# Shaping a minibinder for LptE

The starting design is a helical minibinder of 90 residues that lays its second helix against LptE, an LPS-assembly lipoprotein from Methylocaldum. Every structure and binding outcome here comes from computational prediction rather than measurement.

Target sequence: MLSACGYHLRGSLPPTMLAKTFFVEGVGRGDPFLREFSRILSYTGGSVTATPGQAGAVIHVVHVRQDRRPIGLSKQGRANLFDLSYRLVYEVTTPQGEILLPREEIELKRDYFNDQTSPLSQTHEEVQIQQEMQREAAELMFRRLAYALNRPPEDES

Starting binder sequence: GFSLERFERKMDKLEEKAKEYFEKEGDEDWRAMFAVAGANVQMIAMARGYDPDSIDDLERAFEELLEIAEEEGDEKQAEFLRKLIELLRQ

Modelled complex:
Amino acid sequence: MLSACGYHLRGSLPPTMLAKTFFVEGVGRGDPFLREFSRILSYTGGSVTATPGQAGAVIHVVHVRQDRRPIGLSKQGRANLFDLSYRLVYEVTTPQGEILLPREEIELKRDYFNDQTSPLSQTHEEVQIQQEMQREAAELMFRRLAYALNRPPEDES
Amino acid sequence: GFSLERFERKMDKLEEKAKEYFEKEGDEDWRAMFAVAGANVQMIAMARGYDPDSIDDLERAFEELLEIAEEEGDEKQAEFLRKLIELLRQ
């Protein structure tokens, strides 16, 4: 009765990411993105490595941009609604330079209302929003890497 | 093939519920744990041929991951997954 063996596979471990260790370049050591990405990896048994030679994959952050654009005005014509954005462009290779994930982009945006005139209040709240977007970017990149690095071959001929 | 876009839409909805619940609890780790759970559920769903638009299939994938966490004795992950399964049905 070998046809029932499918139910014996129920306890099989799920597929895991091919690479659990990553070297990340292009962001600073204190960057909220890197801290959050490292934290996510700690739950997988993986890590961000000190050198590319220790890693199964290298994440190359090519470009990081944070922007603030006014998108609304008060009755007095003063900007009071802003579009805050975080844009990260990256690619992923093996340590030997083979492309694992070609250039990708993450762009996150928040609408932010501020009717205050105090520059310190605006700076504090904006920093918090930017840090949350950096953390969200780490989550999104991790999920995209899990998909890309565990994707079945596309050969269907 | 497996539709990542459809899966992400379902996970985005679940993430909204998780954010509401776990931030009220003051849980600072929930987002990292959610990212890992989502990736593992994605991989299970791909391996089993589950439909990402089917709530029943998603729940089965989460339950498989929960069984693995319980077998490994990872009680923090198991408790987190039990809450996600509860939220999935709301």
């Amino acid at each position: 009765m070998l046809s029932a063996c499918g139910y014996h596979l129920r306890g099989s471990l799920p597929p895991t990411m091919l690479a659990k260790t990553f070297f990340v370049e292009g962001v600073g050591r204190g960057d909220p993105f890197l801290r959050e990405f490292s934290r996510i990896l700690s739950y997988t048994g993986g890590s961000v490595t000190a050198t590319p030679g220790q890693a199964g994959a290298v994440i190359h952050v090519v470009h990081v941009r944070q922007d603030r654009r006014p998108i609304g005005l008060s009755k007095q014509g003063r900007a009071n609604l802003f579009d805050l954005s975080y844009r990260l462009v990256y690619e992923v290779t093996t340590p030997q330079g083979e492309i694992l994930l070609p250039r990708e982009e993450i762009e996150l945006k928040r609408d932010y209302f501020n009717d205050q005139t105090s520059p310190l209040s605006q700076t504090h709240e904006e920093v918090q929003i930017q840090q949350e977007m950096q953390r969200e970017a780490a989550e999104l990149m991790f999920r995209r890497l899990a998909y890309a690095l565990n994707r079945p071959p596309e050969d269907e001929s | 093939g497996f539709s990542l876009e459809r899966f992400e839409r379902k996970m985005d909805k679940l993430e909204e519920k998780a954010k509401e619940y776990f931030e009220k609890e003051g849980d600072e780790d929930w987002r990292a744990m959610f990212a890992v759970a989502g990736a593992n559920v994605q991989m299970i769903a791909m391996a089993r041929g589950y439909d990402p638009d089917s709530i029943d299939d998603l729940e089965r994938a989460f339950e498989e991951l929960l069984e693995i966490a319980e077998e490994e004795g990872d009680e923090k992950q198991a408790e987190f997954l039990r809450k996600l399964i509860e939220l999935l049905r709301q």

The middle of that helix covers a largely nonpolar patch around target Ile40, Tyr43 and Phe142. One end forms salt bridges with target Arg39 and Glu139, while the other reaches the target loop carrying Pro14 and Pro15. Each variant makes changes to the template, meaning the best binder so far.

## Along the second helix

What happens with Ala35 to Val, Gln42 to Arg and Met43 to Asp? Ala35 rests on target Ile40 and Glu139, Gln42 on target Tyr147, and Met43 on target Pro15, Thr16 and Asn150. The combination is computed to be unfavorable, with no reliable placement on LptE. Putting a short, charged aspartate where methionine met proline may be the cost.

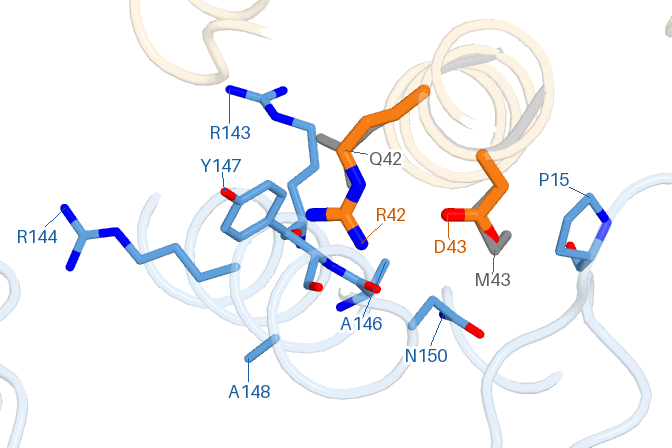
Met43 to Asp and Gln42 to Arg, overlaid on the earlier pose, with old side chains gray, new ones orange, and target residues including Pro15, Tyr147 and Asn150 blue. Here and below, any dashes link polar atoms that lie close in one sampled model; the discussion ignores those that don't recur across predictions.

What if Ala35 to Val and Gln42 to Arg come with Asn40 to Tyr instead? Asn40 has no lasting target contact. This variant is computed to be strongly favorable and becomes the template. In a shifted pose, binder Val35 meets target Glu139 and Phe142, binder Tyr40 lies on target Thr16, and binder Arg42 stays on target Tyr147. Binder Gln77 also gains a hydrogen bond to the backbone of target Tyr43. Fuller packing probably helps, though no single change can take the credit.

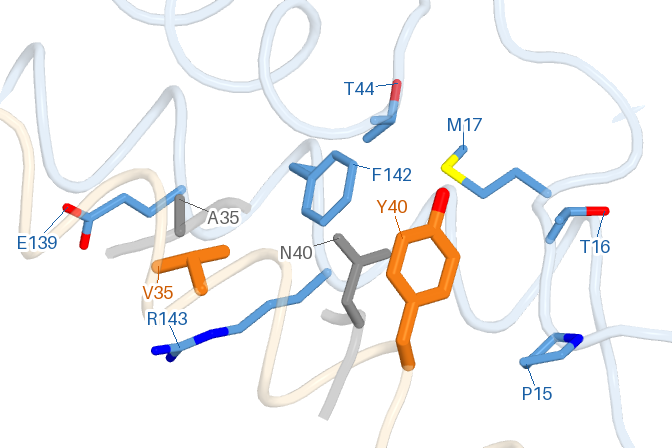
Ala35 to Val and Asn40 to Tyr, with target Thr16, Glu139 and Phe142.

How do Val35 to Leu, Tyr40 to Ser and Met43 to Gln fare? Val35 contacts target Glu139 and Phe142, Tyr40 target Thr16, and Met43 target Pro15 and Asn150. The result is computed to be unfavorable. The leucine additionally reaches target Ile40 and Arg143, and the glutamine hydrogen bonds to the backbone of target Asn150, but the serine only grazes target Thr16. The binder shifts and loses its Glu28 hydrogen bond to target Arg39, so the losses may outweigh the gains.

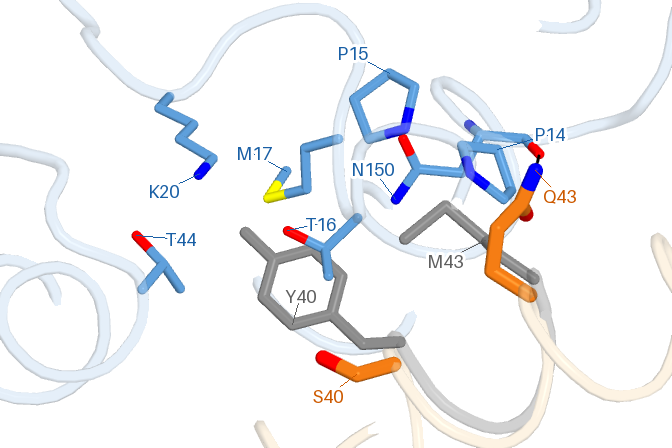
Met43 to Gln and Tyr40 to Ser, near target Pro14, Thr16 and Asn150.

What about Met43 to Asp with Gln77 to Phe? Met43 lies against target Pro15 and Asn150, and Gln77 against target Tyr43, whose backbone it hydrogen bonds. The pair is computed to be highly unfavorable, and its placement is uncertain. Aspartate likely gives up nonpolar packing, while a phenylalanine side chain cannot supply that hydrogen bond.

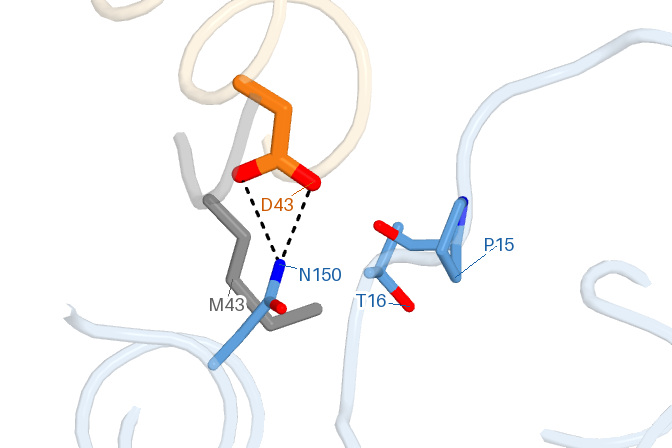
Met43 to Asp, beside target Pro15, Thr16 and Asn150.

Where do Gly38 to Arg and Arg48 to Asn lead? Gly38 has no consistent partner, while Arg48 touches target Gly11. Together they are computed to be strongly unfavorable, yielding no dependable pose. Shortening residue 48 could remove support at the target loop, but the cause is unresolved.

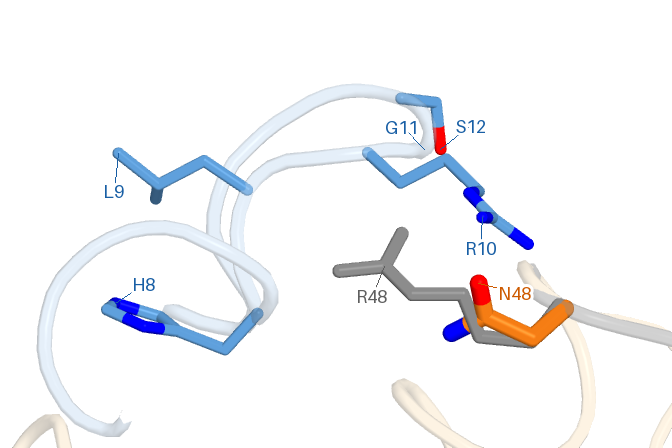
Arg48 to Asn, overlaid on the earlier pose near target Arg10, Gly11 and Ser12.

And Gly38 to Arg with Ala39 to Val? Next to the unengaged glycine, Ala39 only brushes target Phe142 and Ala146. This pairing is computed to be favorable by a wide margin, and both changes join the template. The pose adjusts, with binder Val39 nestled among target Phe142, Arg143, Ala146 and Tyr147. Binder Arg38 lies along target Arg143 despite their like charges, perhaps offset by a new salt bridge from binder Glu8 to that target arginine. Valine plausibly fills space that alanine left open, though its effect is not isolated.

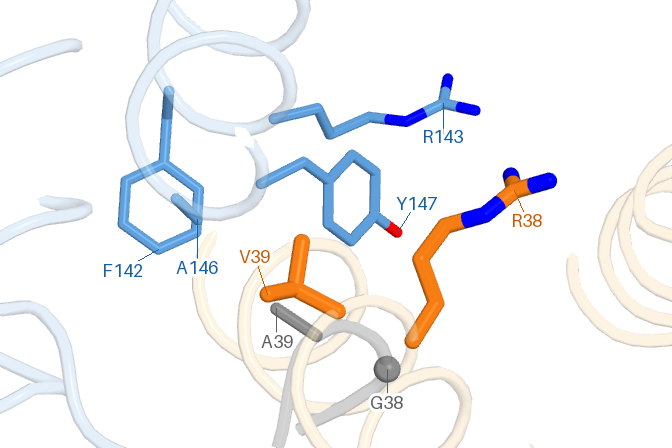
Ala39 to Val and Gly38 to Arg, with target Phe142, Arg143, Ala146 and Tyr147.

## The central patch and its flanks

What comes of Arg38 to Tyr, Ala45 to Phe and Ile68 to Glu? Arg38 leans on target Arg143, Ala45 has no regular target contact, and Ile68 skims target Pro14. The set is computed to be very unfavorable. Tyrosine still touches target Arg143, but the binder's Glu8 salt bridge disappears, phenylalanine finds no partner, and glutamate merely grazes target Leu13. The lost bridge and a charge beside a nonpolar loop may both matter.

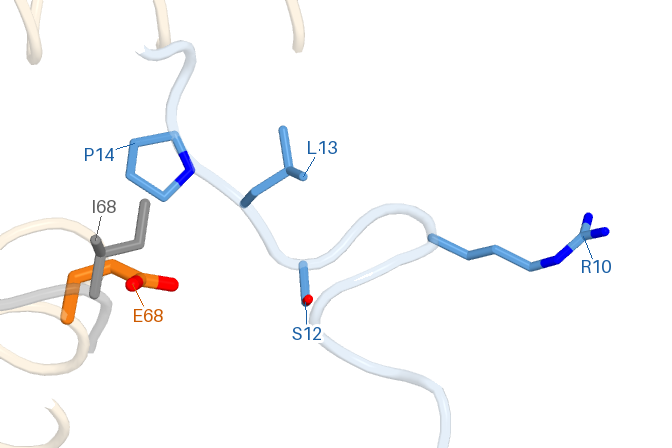
Ile68 to Glu, near target Arg10, Leu13 and Pro14.

How does the interface respond to Ala32 to Gly and Glu67 to Trp? Ala32 sits among target Arg39, Ile40 and Tyr43, and Glu67 forms a salt bridge with target Arg10. The effect is computed to be sharply unfavorable. In the shifted complex, glycine scarcely reaches target Tyr43 and tryptophan holds no contact. Losing a snug methyl group and a charge pair probably hurts, and glycine may also loosen the helix.

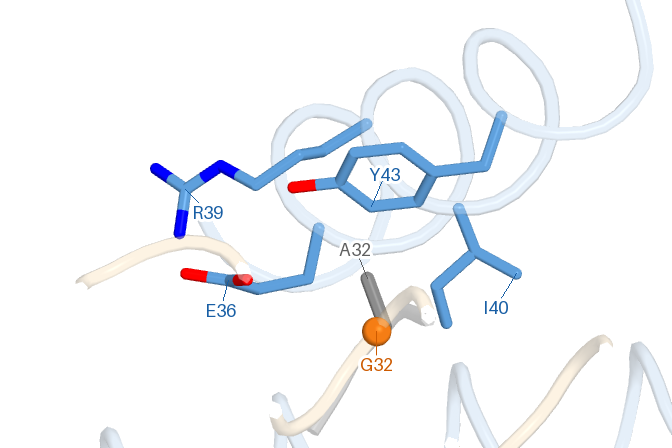
Ala32 to Gly, facing target Arg39, Ile40 and Tyr43.

What follows from Glu8 to Ser, Val35 to Glu and Arg42 to Val? Glu8 pairs with target Arg143, Val35 contacts target Ile40, Glu139, Phe142 and Arg143, and Arg42 covers target Tyr147. This variant is computed to be strongly unfavorable and cannot be placed with confidence. One likely problem is burying a glutamate next to the target's own Glu139.

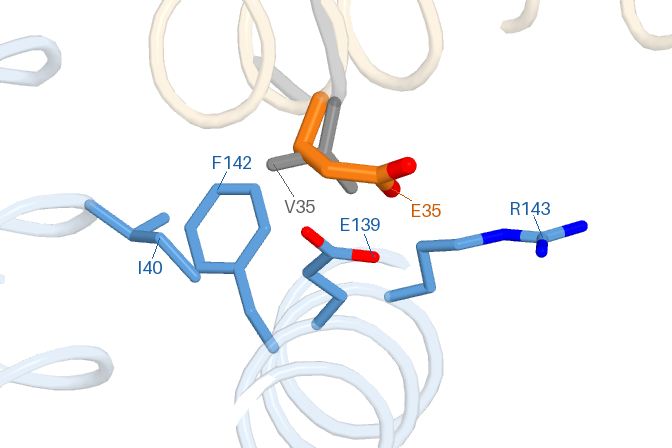
Val35 to Glu, overlaid on the earlier pose among target Ile40, Glu139 and Phe142.

How about Val39 to Ser with Glu64 to Met? Val39 occupies the site between target Phe142 and Tyr147, whereas Glu64 hardly reaches target Arg10. The changes are computed to be highly unfavorable, leaving no clear binding mode. Small, polar serine seems a poor match for those aromatic surroundings.

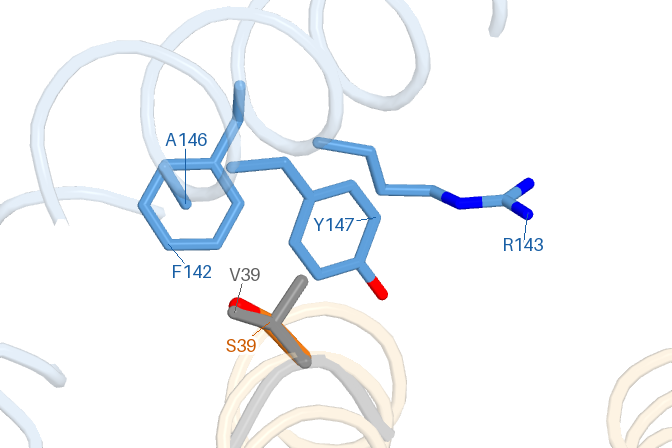
Val39 to Ser, overlaid on the earlier pose by target Phe142, Ala146 and Tyr147.

What do Val36 to His, Ala47 to Phe and Glu67 to Leu do? Val36 tucks against target Ile40, Tyr43, Thr44 and Phe142, Ala47 lacks a stable contact, and Glu67 pairs with target Arg10. They are computed to be unfavorable by a large margin, and no trustworthy pose emerges. Histidine may be too bulky and polar here, and leucine cannot keep the salt bridge.

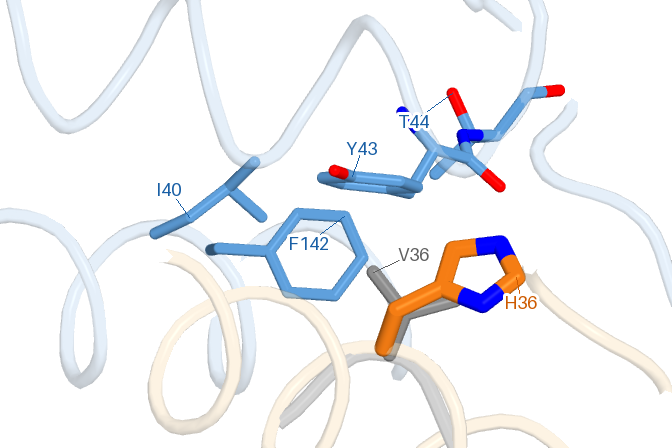
Val36 to His, overlaid on the earlier pose with target Ile40, Tyr43, Thr44 and Phe142.

## Around the target's tyrosines and loops

How do Met33 to Phe and Met43 to Tyr compare with the template? Met33 touches target Tyr43, and Met43 touches target Pro15, Ala146 and Asn150. The aromatic pair is computed to be very unfavorable. Phenylalanine keeps the same partner, but the new tyrosine moves to target Pro14 and Met17, and binder Asp29 loses its hold on target Tyr43. Rigid rings may force the shift in pose where flexible methionines fit.

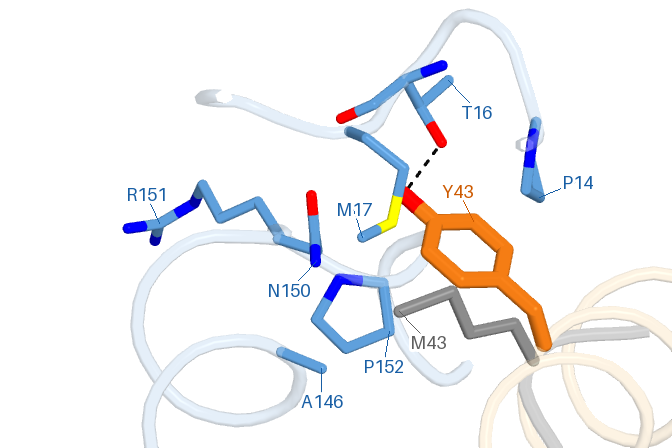
Met43 to Tyr, with target Pro14, Met17 and Asn150.

What if Arg38 to Tyr and Ile68 to Glu are made while binder Ala45 stays put? The old residues lie on target Arg143 and lightly against target Pro14, respectively. This is computed to be unfavorable, though less so than with Phe45 included. Both new side chains keep those neighbors, but the binder's Glu8 salt bridge again vanishes, a possible source of the penalty. Target contacts do not readily explain the extra cost of Phe45.

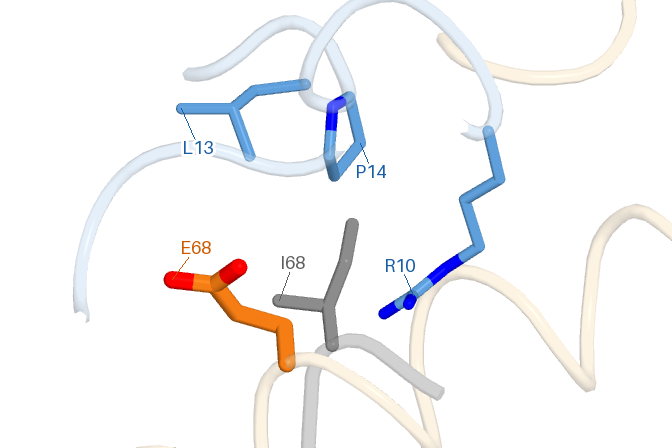
Ile68 to Glu, alongside target Arg10, Leu13 and Pro14.

What is the effect of Glu8 to Gln, Ile68 to Met and Gln77 to Asp? Glu8 bridges to target Arg143, Ile68 brushes target Pro14, and Gln77 bonds to the backbone of target Tyr43. The trio is computed to be strongly unfavorable, with no settled placement. Lost polar pairing is a plausible reason, since glutamine lacks the charge of glutamate and aspartate lacks the hydrogen bond donor of glutamine.

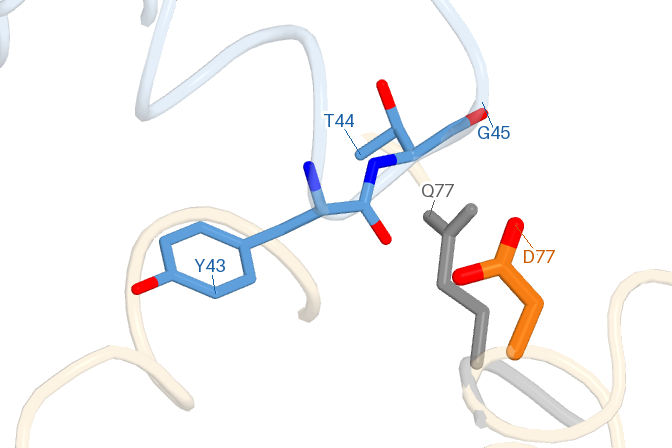
Gln77 to Asp, near target Tyr43, Thr44 and Gly45.

Where do Val39 to Met and Arg42 to Lys leave the binder? Both old residues touch target Tyr147, and Val39 also meets target Phe142, Arg143 and Ala146. Although chemically mild, the changes are computed to be highly unfavorable, and the pose becomes unreliable. Methionine may be too long for the site, or lysine may cover the tyrosine ring less well than arginine's flat tip.

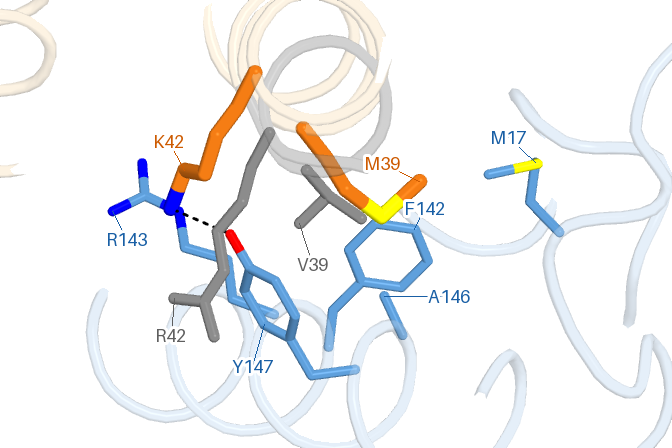
Val39 to Met and Arg42 to Lys, with target Phe142, Ala146 and Tyr147.

What happens when Met33 to Phe accompanies Lys76 to Arg? Met33 rests on target Tyr43, and Lys76 hydrogen bonds to it. The outcome is computed to be heavily unfavorable. Phenylalanine maintains contact, but arginine does not, and binder Gln77 stops packing there too. The fit around this tyrosine appears sensitive to side-chain shape.

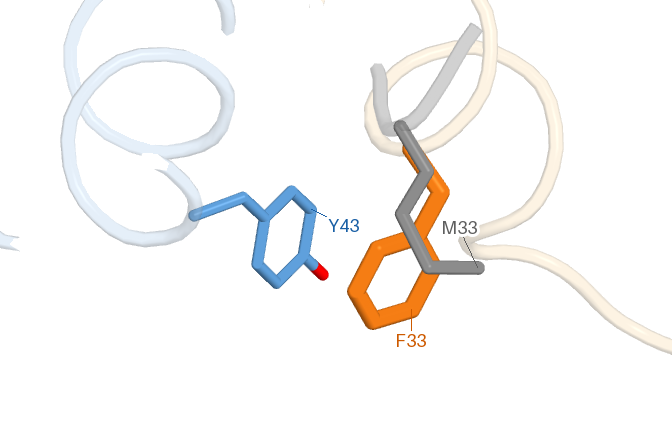
Met33 to Phe, beside target Tyr43.

What about Arg31 to Leu, Met46 to Ile and Glu71 to Ala? Arg31 bridges to target Glu139 and lies along target Arg135, Met46 grazes target Pro153, and Glu71 has no persistent target contact. This variant is computed to be strongly unfavorable, without a credible pose. Removing the salt bridge is the most evident possible cause.

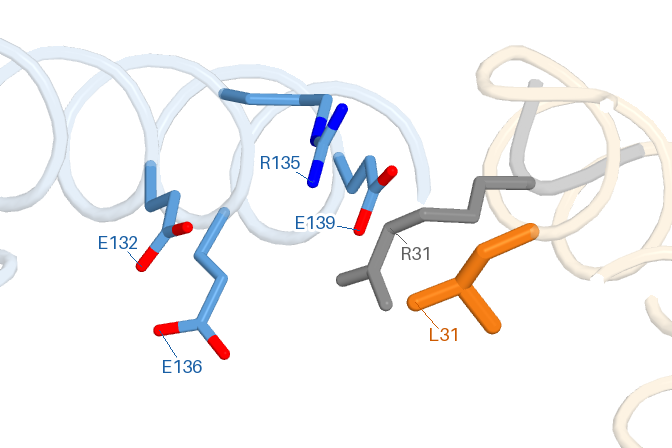
Arg31 to Leu, near target Glu132, Arg135 and Glu139.

## The whole interface

The best design carries Ala35 to Val, Gly38 to Arg, Ala39 to Val, Asn40 to Tyr and Gln42 to Arg. It is computed to be far more favorable than the start, with a confidently predicted interface.

Final binder sequence: GFSLERFERKMDKLEEKAKEYFEKEGDEDWRAMFVVARVYVRMIAMARGYDPDSIDDLERAFEELLEIAEEEGDEKQAEFLRKLIELLRQ

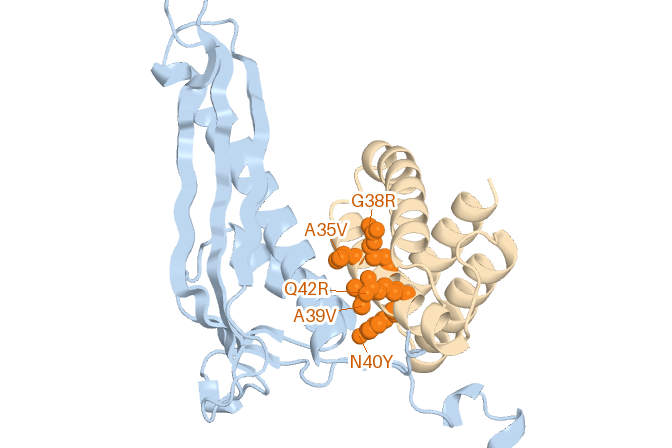
The final complex, with the target pale blue, the binder pale orange and side chains that differ from the start as orange spheres.

The predictions favor a helix with compact nonpolar side chains at its center: binder Ala32, Val35, Val36 and Val39, covering the target from Ile40 and Tyr43 to Phe142 and Tyr147. Flexible methionines suit binder positions 33 and 43, while arginines at 38 and 42 lie over target Arg143 and Tyr147.

Around that center, they favor acidic binder residues at 8, 29 and 67, facing target Arg143, Arg39 and Arg10, respectively. Binder Arg31 complements target Glu139, and binder Lys76 and Gln77 offer hydrogen bonds to target Tyr43.

Because the changes come in groups, single-position rules remain inferences. Still, the predictions argue against acids at binder positions 35, 43 and 68, rings at 33 and 43, glycine at 32, histidine at 36, a polar or longer residue at 39, and removal of the surrounding salt bridges.